# Antibody variants against an HMA domain-containing protein

The target is an HMA domain-containing protein from Pseudomonadota.

Target sequence: MSETLDVKVEGMSCGGCSSRLEKALLEIPGVTDVKASHETGDVRVTTDGAAVPRAALETVIEETGFDIARG

Starting Fv, with VH and VL each numbered sequentially: VH: EVQLVQSGAEVKKPGSSVKVSCKASGGIFKNYPISWVRQAPGQGLEWMGVIRPLKGTTNYAQKFQGRVTITADESTSTAYMELSSLRSEDTAVYYCARDDPPKSPTNLHYWGQGTLVTVSS VL: NFMLTQPHSVSESPGKTVTISCTRSSGSKKISLVQWYQQRPGSAPTTVIYEGDKRPSGVPDRFSGSIDSSSNSASLTISGLKTEDEADYYCQSYGHVSRASVFGGGTKLTVL

The two are predicted to dock like this:
Amino acid sequence: MSETLDVKVEGMSCGGCSSRLEKALLEIPGVTDVKASHETGDVRVTTDGAAVPRAALETVIEETGFDIARG
Amino acid sequence: EVQLVQSGAEVKKPGSSVKVSCKASGGIFKNYPISWVRQAPGQGLEWMGVIRPLKGTTNYAQKFQGRVTITADESTSTAYMELSSLRSEDTAVYYCARDDPPKSPTNLHYWGQGTLVTVSS
Amino acid sequence: NFMLTQPHSVSESPGKTVTISCTRSSGSKKISLVQWYQQRPGSAPTTVIYEGDKRPSGVPDRFSGSIDSSSNSASLTISGLKTEDEADYYCQSYGHVSRASVFGGGTKLTVL
């Protein structure tokens, strides 16, 4: 059963940035699809039903050079 | 105009330590991870570890865990790599490298000139 | 932890095309975001390809990169070979989960 997780990201200023983030998030076990919008900062992650911790997503987002929107 | 300028060559005895410096210019120092990579004579490139000055965090290759310490001094825009318990196999050129884009340690685009460390008895 | 495997050496004549492979170890995630570095004797490496297929400013367009997901490999292709292309070439990738970079073993390119 696939599931989705949504994260709001700051610092993603171009289409190349969103593509790089998408490829990085796909490294996480259980992640099957990623849609990142540099225009809105919205990132939607689809999983194969494996429990993917939000902290794992956030760690990779930060490792790729972006920030998690707070607030 | 990014430049990474490293300290000079060193000759060390087995069992001692070496600390190599890497002074960075261009950009906001804390925004750029600094990696350390070494190359033994006639051998390939070997990643040692990275520091993220913005987060104050490090990660080391398992091979060097326990012997390597990477630090940074933001006030001087300088990163340091210290390797302890030196052996002859540690004879190598040691490079620092900075990523581009900022905050990400993925693309080692800028390289220092290298520092030769020779370990001999 | 993963490994990147490159051929030890390749050779080709001036004006021809060479391809250098970089295969990510089995049982790991699919290869992506691979960098390629050129290193001449006595010099630091320089980037010729980053993020799989992108060229830094100043790198000739006869250098190209590609990813083949089915074989879990990246390739560096150099067309119109020149004698100055003779160098060692390394692939590299960063694992975002492991937080560690890995280099391939390097490939010596000889232009005969």
């Amino acid at each position: 059963m696939s599931e989705t997780l949504d994260v709001k990201v700051e610092g993603m200023s171009c289409g190349g940035c969103s593509s790089r983030l998408e490829k990085a998030l796909l490294e996480i076990p259980g992640v099957t699809d990623v849609k990142a919008s540099h225009e809105t900062g919205d990132v939607r992650v689809t999983t194969d039903g494996a429990a993917v911790p939000r902290a794992a997503l956030e760690t990779v987002i930060e490792e790729t050079g972006f920030d998690i929107a707070r607030g | 105009e990014v430049q990474l300028v490293q300290s000079g060559a060193e000759v060390k005895k087995p069992g001692s330590s070496v600390k190599v410096s890497c002074k960075a210019s261009g950009g906001i120092f804390k925004n750029y991870p600094i990696s350390w990579v070494r190359q033994a004579p006639g051998q390939g490139l070997e990643w040692m570890g990275v520091i993220r000055p913005l987060k104050g965090t490090t990660n080391y290759a398992q091979k060097f865990q326990g012997r390597v310490t990477i630090t940074a001094d933001e006030s001087t825009s300088t990163a340091y790599m210290e390797l302890s318990s030196l052996r002859s196999e540690d004879t190598a050129v040691y490079y620092c490298a900075r990523d581009d884009p900022p905050k990400s340690p993925t693309n080692l685009h800028y390289w220092g000139q290298g520092t030769l460390v020779t370990v001999s008895s | 932890n993963f490994m990147l495997t490159q051929p030890h050496s390749v050779s080709e004549s001036p004006g021809k095309t060479v391809t250098i492979s970089c295969t990510r170890s089995s049982g790991s995630k699919k290869i992506s975001l691979v960098q390629w570095y050129q290193q001449r004797p006595g010099s630091a490496p320089t980037t010729v390809i980053y993020e799989g297929d992108k060229r830094p400013s100043g790198v000739p367009d006869r250098f190209s990169g590609s990813i083949d997901s089915s074989s879990n490999s990246a390739s560096l292709t150099i067309s119109g070979l020149k004698t100055e292309d003779e160098a060692d070439y390394y692939c590299q990738s960063y694992g975002h989960v492991s937080r560690a970079s890995v280099f391939g073993g390097g490939t010596k390119l000889t232009v005969l």

All structures and binding effects described here are computed; none is measured.

1. The first variant combines VH P105K with VL Y94H+H96S. VH P105 grazes target E63, VL Y94 hydrogen-bonds to it, and VL H96 lies against target A24, E27, V60 and E63, hydrogen-bonding to E27. Predicted affinity falls sharply, so the starting design remains the incumbent. No reliable pose emerges. Serine probably cannot fill the histidine's space, although any of these substitutions could contribute.

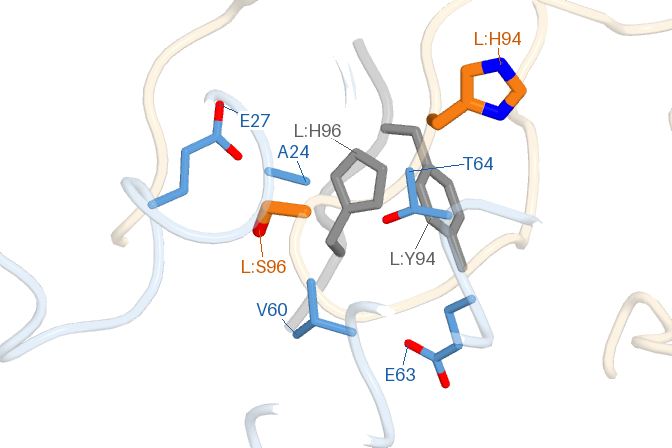
VL Y94H+H96S beside target A24, E27, V60, E63 and T64, with old side chains gray, new ones orange and target residues blue. Each close-up shows one of several predicted models, with close polar atoms joined by dashes; the text goes by what most predictions agree on, which may be fewer bonds.

2. VL K29S+R99Q replaces a lysine resting on target E27 and an arginine salt-bridged to target E63. Predicted binding is essentially unchanged, and the incumbent stays. VL S29 only brushes E27, while VL Q99 packs against E63 and hydrogen-bonds to it. A neutral polar contact may be an adequate replacement for that salt bridge.

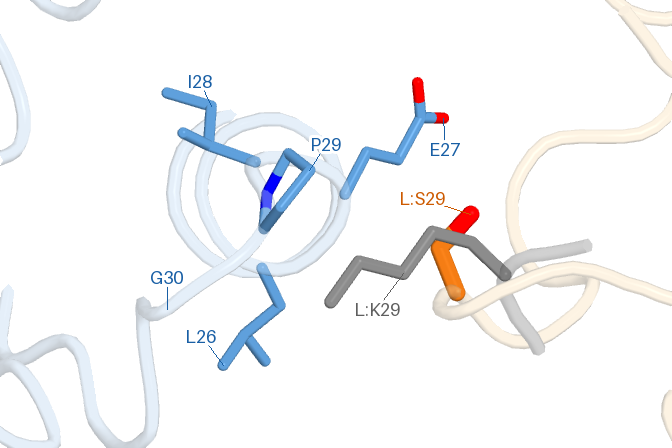
VL K29S beside target L26 through G30.

3. VL V97L+R99G changes a valine touching target E27 and I28, along with the same arginine at E63. The pair is predicted to destabilize the complex and is dropped. The new contacts are uncertain. Glycine, unlike glutamine, offers E63 no side chain, but the larger leucine could also be responsible.

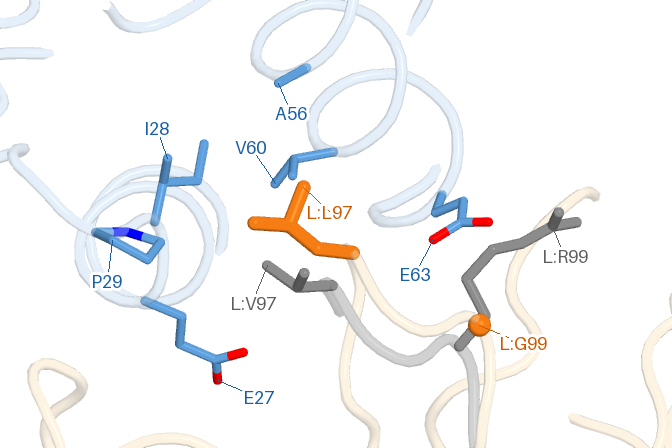
VL V97L+R99G with target E27, I28, P29 and E63.

4. VL H96Y acts alone on the CDR-L3 histidine that sits among target A24, E27, V60 and E63. Predicted affinity rises, making this the incumbent. Tyrosine keeps those neighbors and the backbone hydrogen bond to E27, loses histidine's other bond to E27, and reaches target T64. The larger ring probably covers this partly nonpolar helical surface more fully.

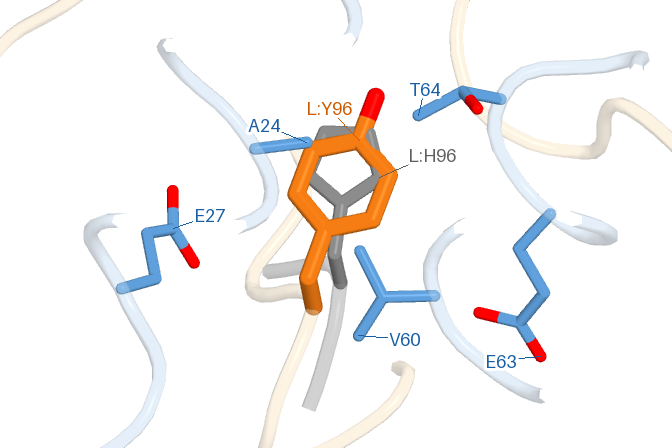
VL H96Y among target A24, E27, V60, E63 and T64.

5. VH P102D+S104T alters CDR-H3, where the proline skims target G65 and the serine lightly touches target E63, T64 and G65. Predicted binding is much weaker, and neither substitution is kept. No dependable pose is found. Such faint original contacts explain little, so altered loop shape or charge may matter.

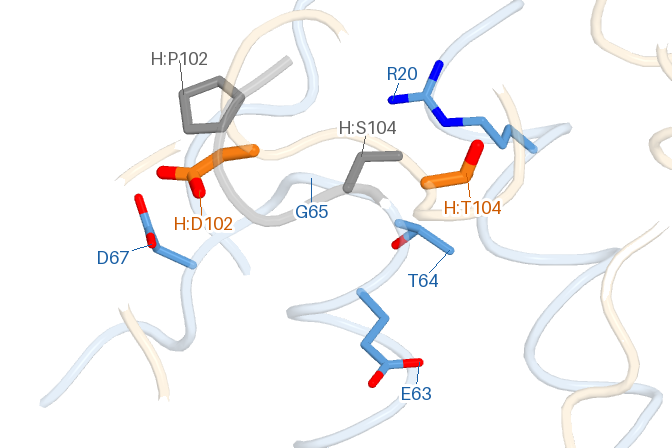
VH P102D+S104T laid onto the earlier pose, near target E63, T64 and G65.

6. Next comes VH R52K with VL Y96K+V97I. The arginine forms a salt bridge with target E63, the tyrosine covers the patch around target A24 and V60, and the valine grazes target E27 through P29. Predicted affinity falls steeply, leaving the incumbent in place. Loss of the aromatic ring is a plausible cause, but it is not isolated and the pose is unresolved.

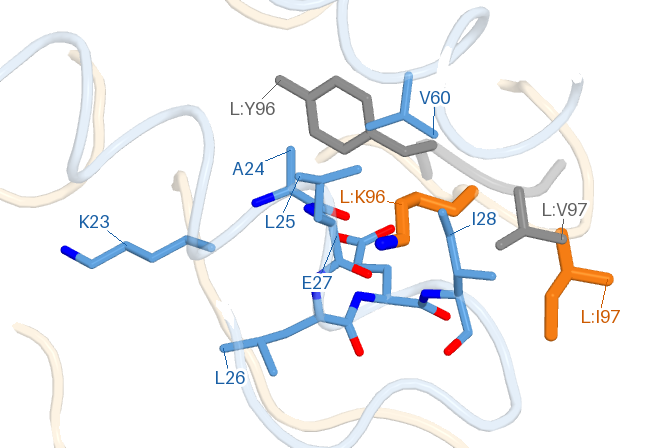
VL Y96K+V97I laid onto the earlier pose, near target A24, E27, I28 and V60.

7. VL G52D+Y96F changes a CDR-L2 glycine with no steady target contact and removes the hydroxyl from the ring lying on target A24 and V60. Predicted binding is stronger, and both substitutions carry forward. VL D52 forms a salt bridge with target K23, while VL F96 retains the tyrosine's contacts. Elsewhere, VL R24 pairs with target E27. The hydroxyl appears dispensable and the added charge pairing probably helps, though the credit cannot be divided.

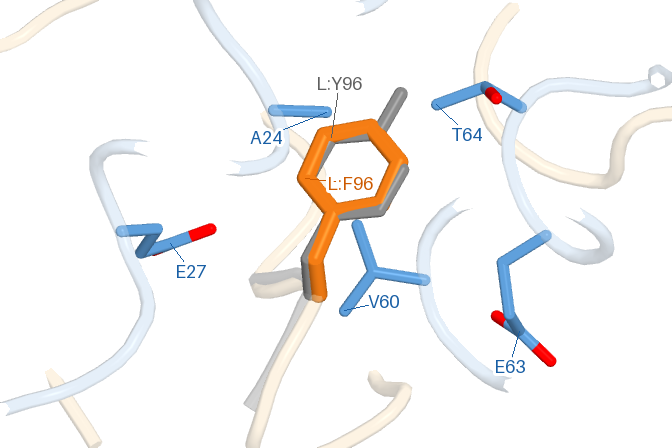
VL Y96F among target A24, E27, V60, E63 and T64.

8. VL L33A+G95Q shortens a CDR-L1 leucine packed against target R20, K23 and A24, and enlarges a glycine just touching target E27. This is predicted to destabilize the complex greatly, so the incumbent stands. Without a trustworthy pose, lost packing on the helix and crowding in CDR-L3 both remain possible explanations.

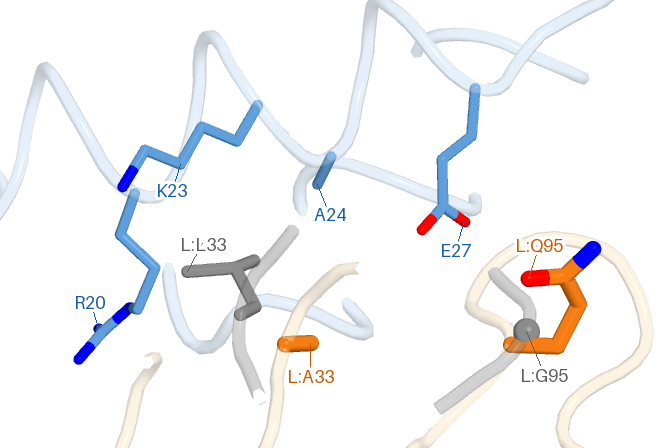
VL L33A+G95Q with target R20, K23, A24 and E27.

9. VH P33A+K55L accompanies VL S32R. The proline has no consistent target contact, the lysine makes a salt bridge to target E62, and the serine rests on target K23. Predicted affinity falls far below the incumbent's, and the variant is discarded. Its pose is uncertain, but removing a charge pair and placing arginine beside positive K23 could each be costly.

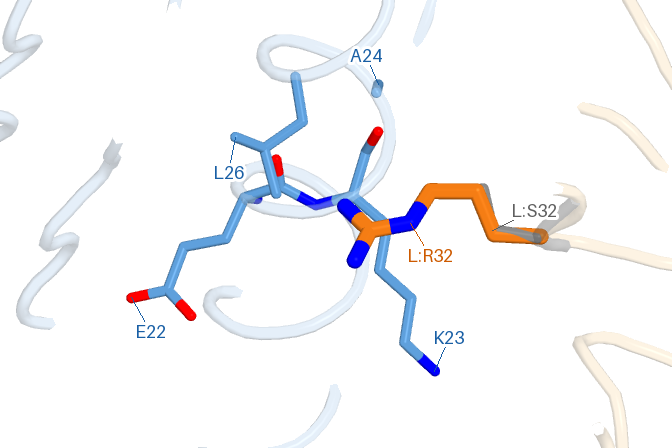
VL S32R laid onto the earlier pose, beside target E22, K23, A24 and L26.

10. VH P102E changes only the proline that skims target G65. Much weaker predicted binding follows, and proline stays. No convincing pose is available. Proline restricts the backbone and may hold CDR-H3 in shape; alternatively, glutamate may be repelled by the acidic residues around G65.

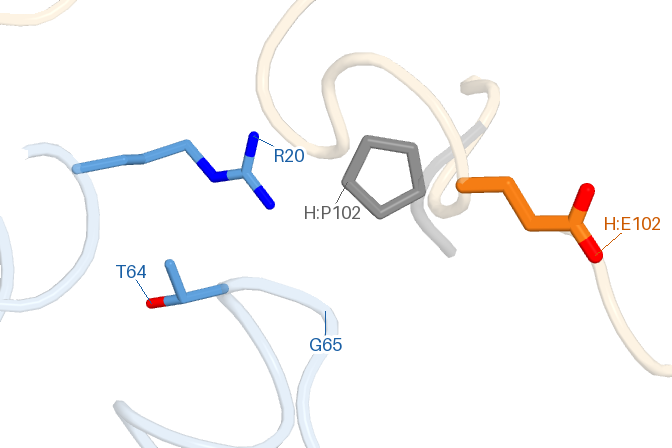
VH P102E near target R20, T64 and G65.

11. VH P102D puts a shorter acid at the same position beside target G65. Predicted affinity again falls sharply, with no settled pose and no change of incumbent. The same explanations could apply. This substitution alone could account for variant 5, leaving the effect of VH S104T unknown.

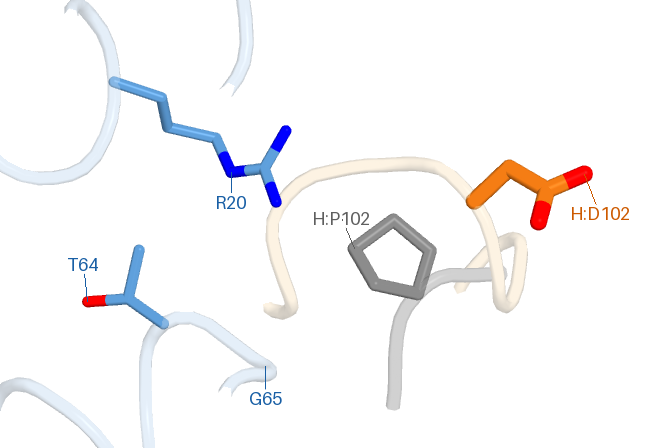
VH P102D near target R20, T64 and G65.

12. VH R52K+P101V+S104R replaces the arginine salt-bridged to target E63, a proline without steady contact, and a serine now hydrogen-bonded to E63's backbone. The combination is predicted to stabilize the complex and becomes the incumbent. VH K52 keeps the salt bridge and also packs against E63, VH V101 brushes target G65, and VH R104 lies on target T64. Added packing may outweigh the repulsion between R104 and nearby target R20, but no single substitution can be credited.

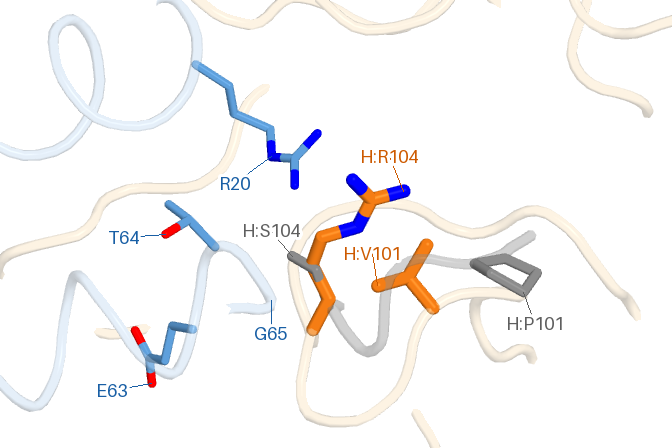
VH P101V+S104R with target R20, E63, T64 and G65.

13. VH K52R+K103Y is combined with VL S32R. Beforehand, VH K52 pairs with target E63, VH K103 touches target E62 and salt-bridges to D67, and VL S32 meets target K23. Predicted binding is far weaker, so the incumbent holds. VH R52 still pairs with E63, but VH Y103 lands on target I28, P29 and A56, VL R32 pairs with E62, and VL F96 loses its backbone hydrogen bond to target E27. These changed partners suggest that the antibody shifts into a less favorable orientation.

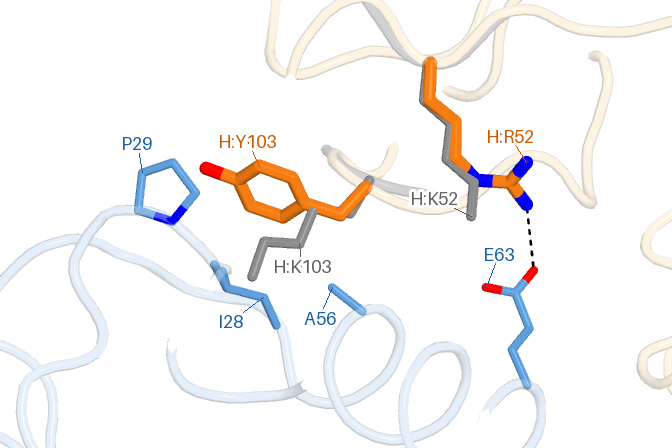
VH K52R+K103Y with target I28, P29, A56 and E63, the old binder laid onto the new pose.

14. VH V101L+R104W joins VL R99I. The valine grazes target G65, VH R104 contacts target T64 near R20, and VL R99 rests on target T59 and E63. A large fall in predicted affinity leaves the incumbent unchanged. VH L101 brushes R20, VH W104 packs against R20 and T64, and VL I99 touches E63. Meanwhile, VH K52 and P105 lose their packing on E63. Hydrophobic replacements may suit this charged surface poorly, though the contacts do not clearly explain so large a loss.

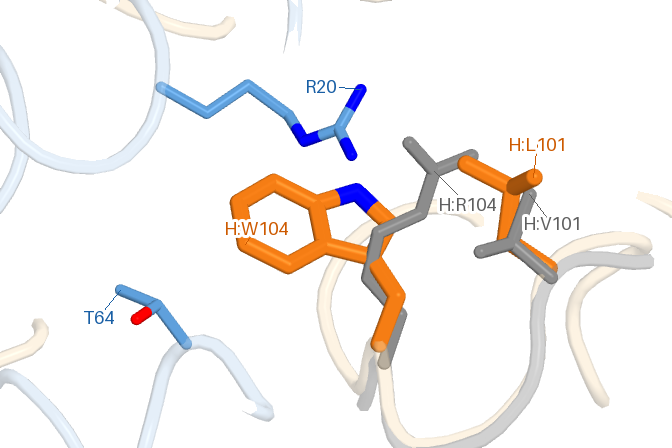
VH V101L+R104W with target R20 and T64, the old binder laid onto the new pose.

15. VH P105Y and VL L33Y put tyrosines in place of a proline lying on target E63 and the leucine against target R20, K23 and A24. They are predicted to destabilize the complex severely and are not retained. The new contacts cannot be assigned; one or both sites may lack room for a bulky aromatic ring.

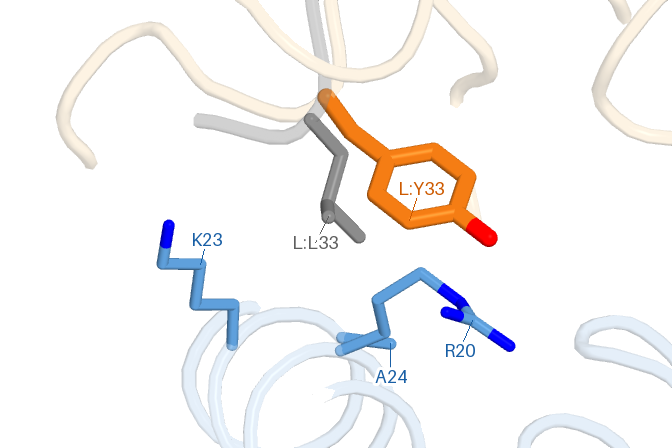
VL L33Y beside target R20, K23 and A24.

16. VL F96K+V97K replaces the ring on target A24, E27, V60 and T64, and the valine on target P29. Predicted binding is much weaker, and the incumbent remains. No reliable pose results. Despite the nearby acids, flexible, charged lysines probably cannot replace nonpolar packing, consistent with variant 6.

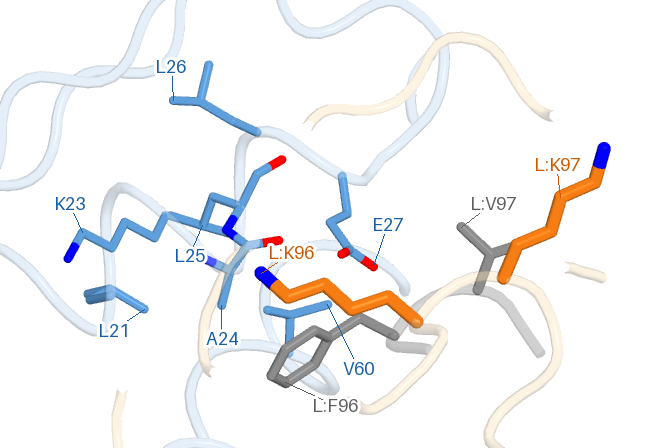
VL F96K+V97K laid onto the earlier pose, near target K23, A24, E27 and V60.

The best design overall is variant 12, whose predicted binding is far stronger than the starting design's. It carries VH R52K+P101V+S104R and VL G52D+H96F, and its interface is modelled with confidence.

Final sequence: VH: EVQLVQSGAEVKKPGSSVKVSCKASGGIFKNYPISWVRQAPGQGLEWMGVIKPLKGTTNYAQKFQGRVTITADESTSTAYMELSSLRSEDTAVYYCARDDVPKRPTNLHYWGQGTLVTVSS VL: NFMLTQPHSVSESPGKTVTISCTRSSGSKKISLVQWYQQRPGSAPTTVIYEDDKRPSGVPDRFSGSIDSSSNSASLTISGLKTEDEADYYCQSYGFVSRASVFGGGTKLTVL

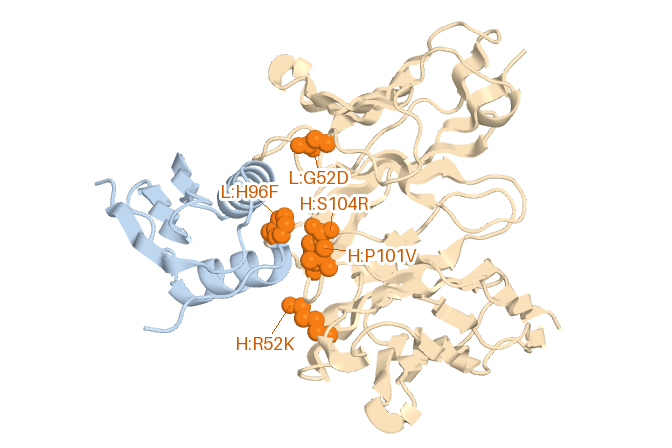
The final complex, with the target pale blue, the binder pale orange and side chains that differ from the start as orange spheres.

For this target, the predictions favor nonpolar packing surrounded by complementary charges. VL 96 prefers phenylalanine or tyrosine against target A24, V60 and T64, while leucine at VL 33 covers the helix bearing target R20 and K23. Acids at VL 51 and 52 meet those basic residues. Basic side chains at VL 24, VH 52 and VH 103 pair with target E27, E63 and D67, respectively, and VL Y94 hydrogen-bonds to E63. VL 99 appears to accept arginine or glutamine, and the favored CDR-H3 keeps VH P102 and P105 alongside V101 and R104.

The predictions argue most directly against acids at VH 102. With less certainty, because the substitutions come in groups, they also disfavor serine or lysine at VL 96, alanine or tyrosine at VL 33, arginine at VL 32, and loss of the polar side chain at VL 99.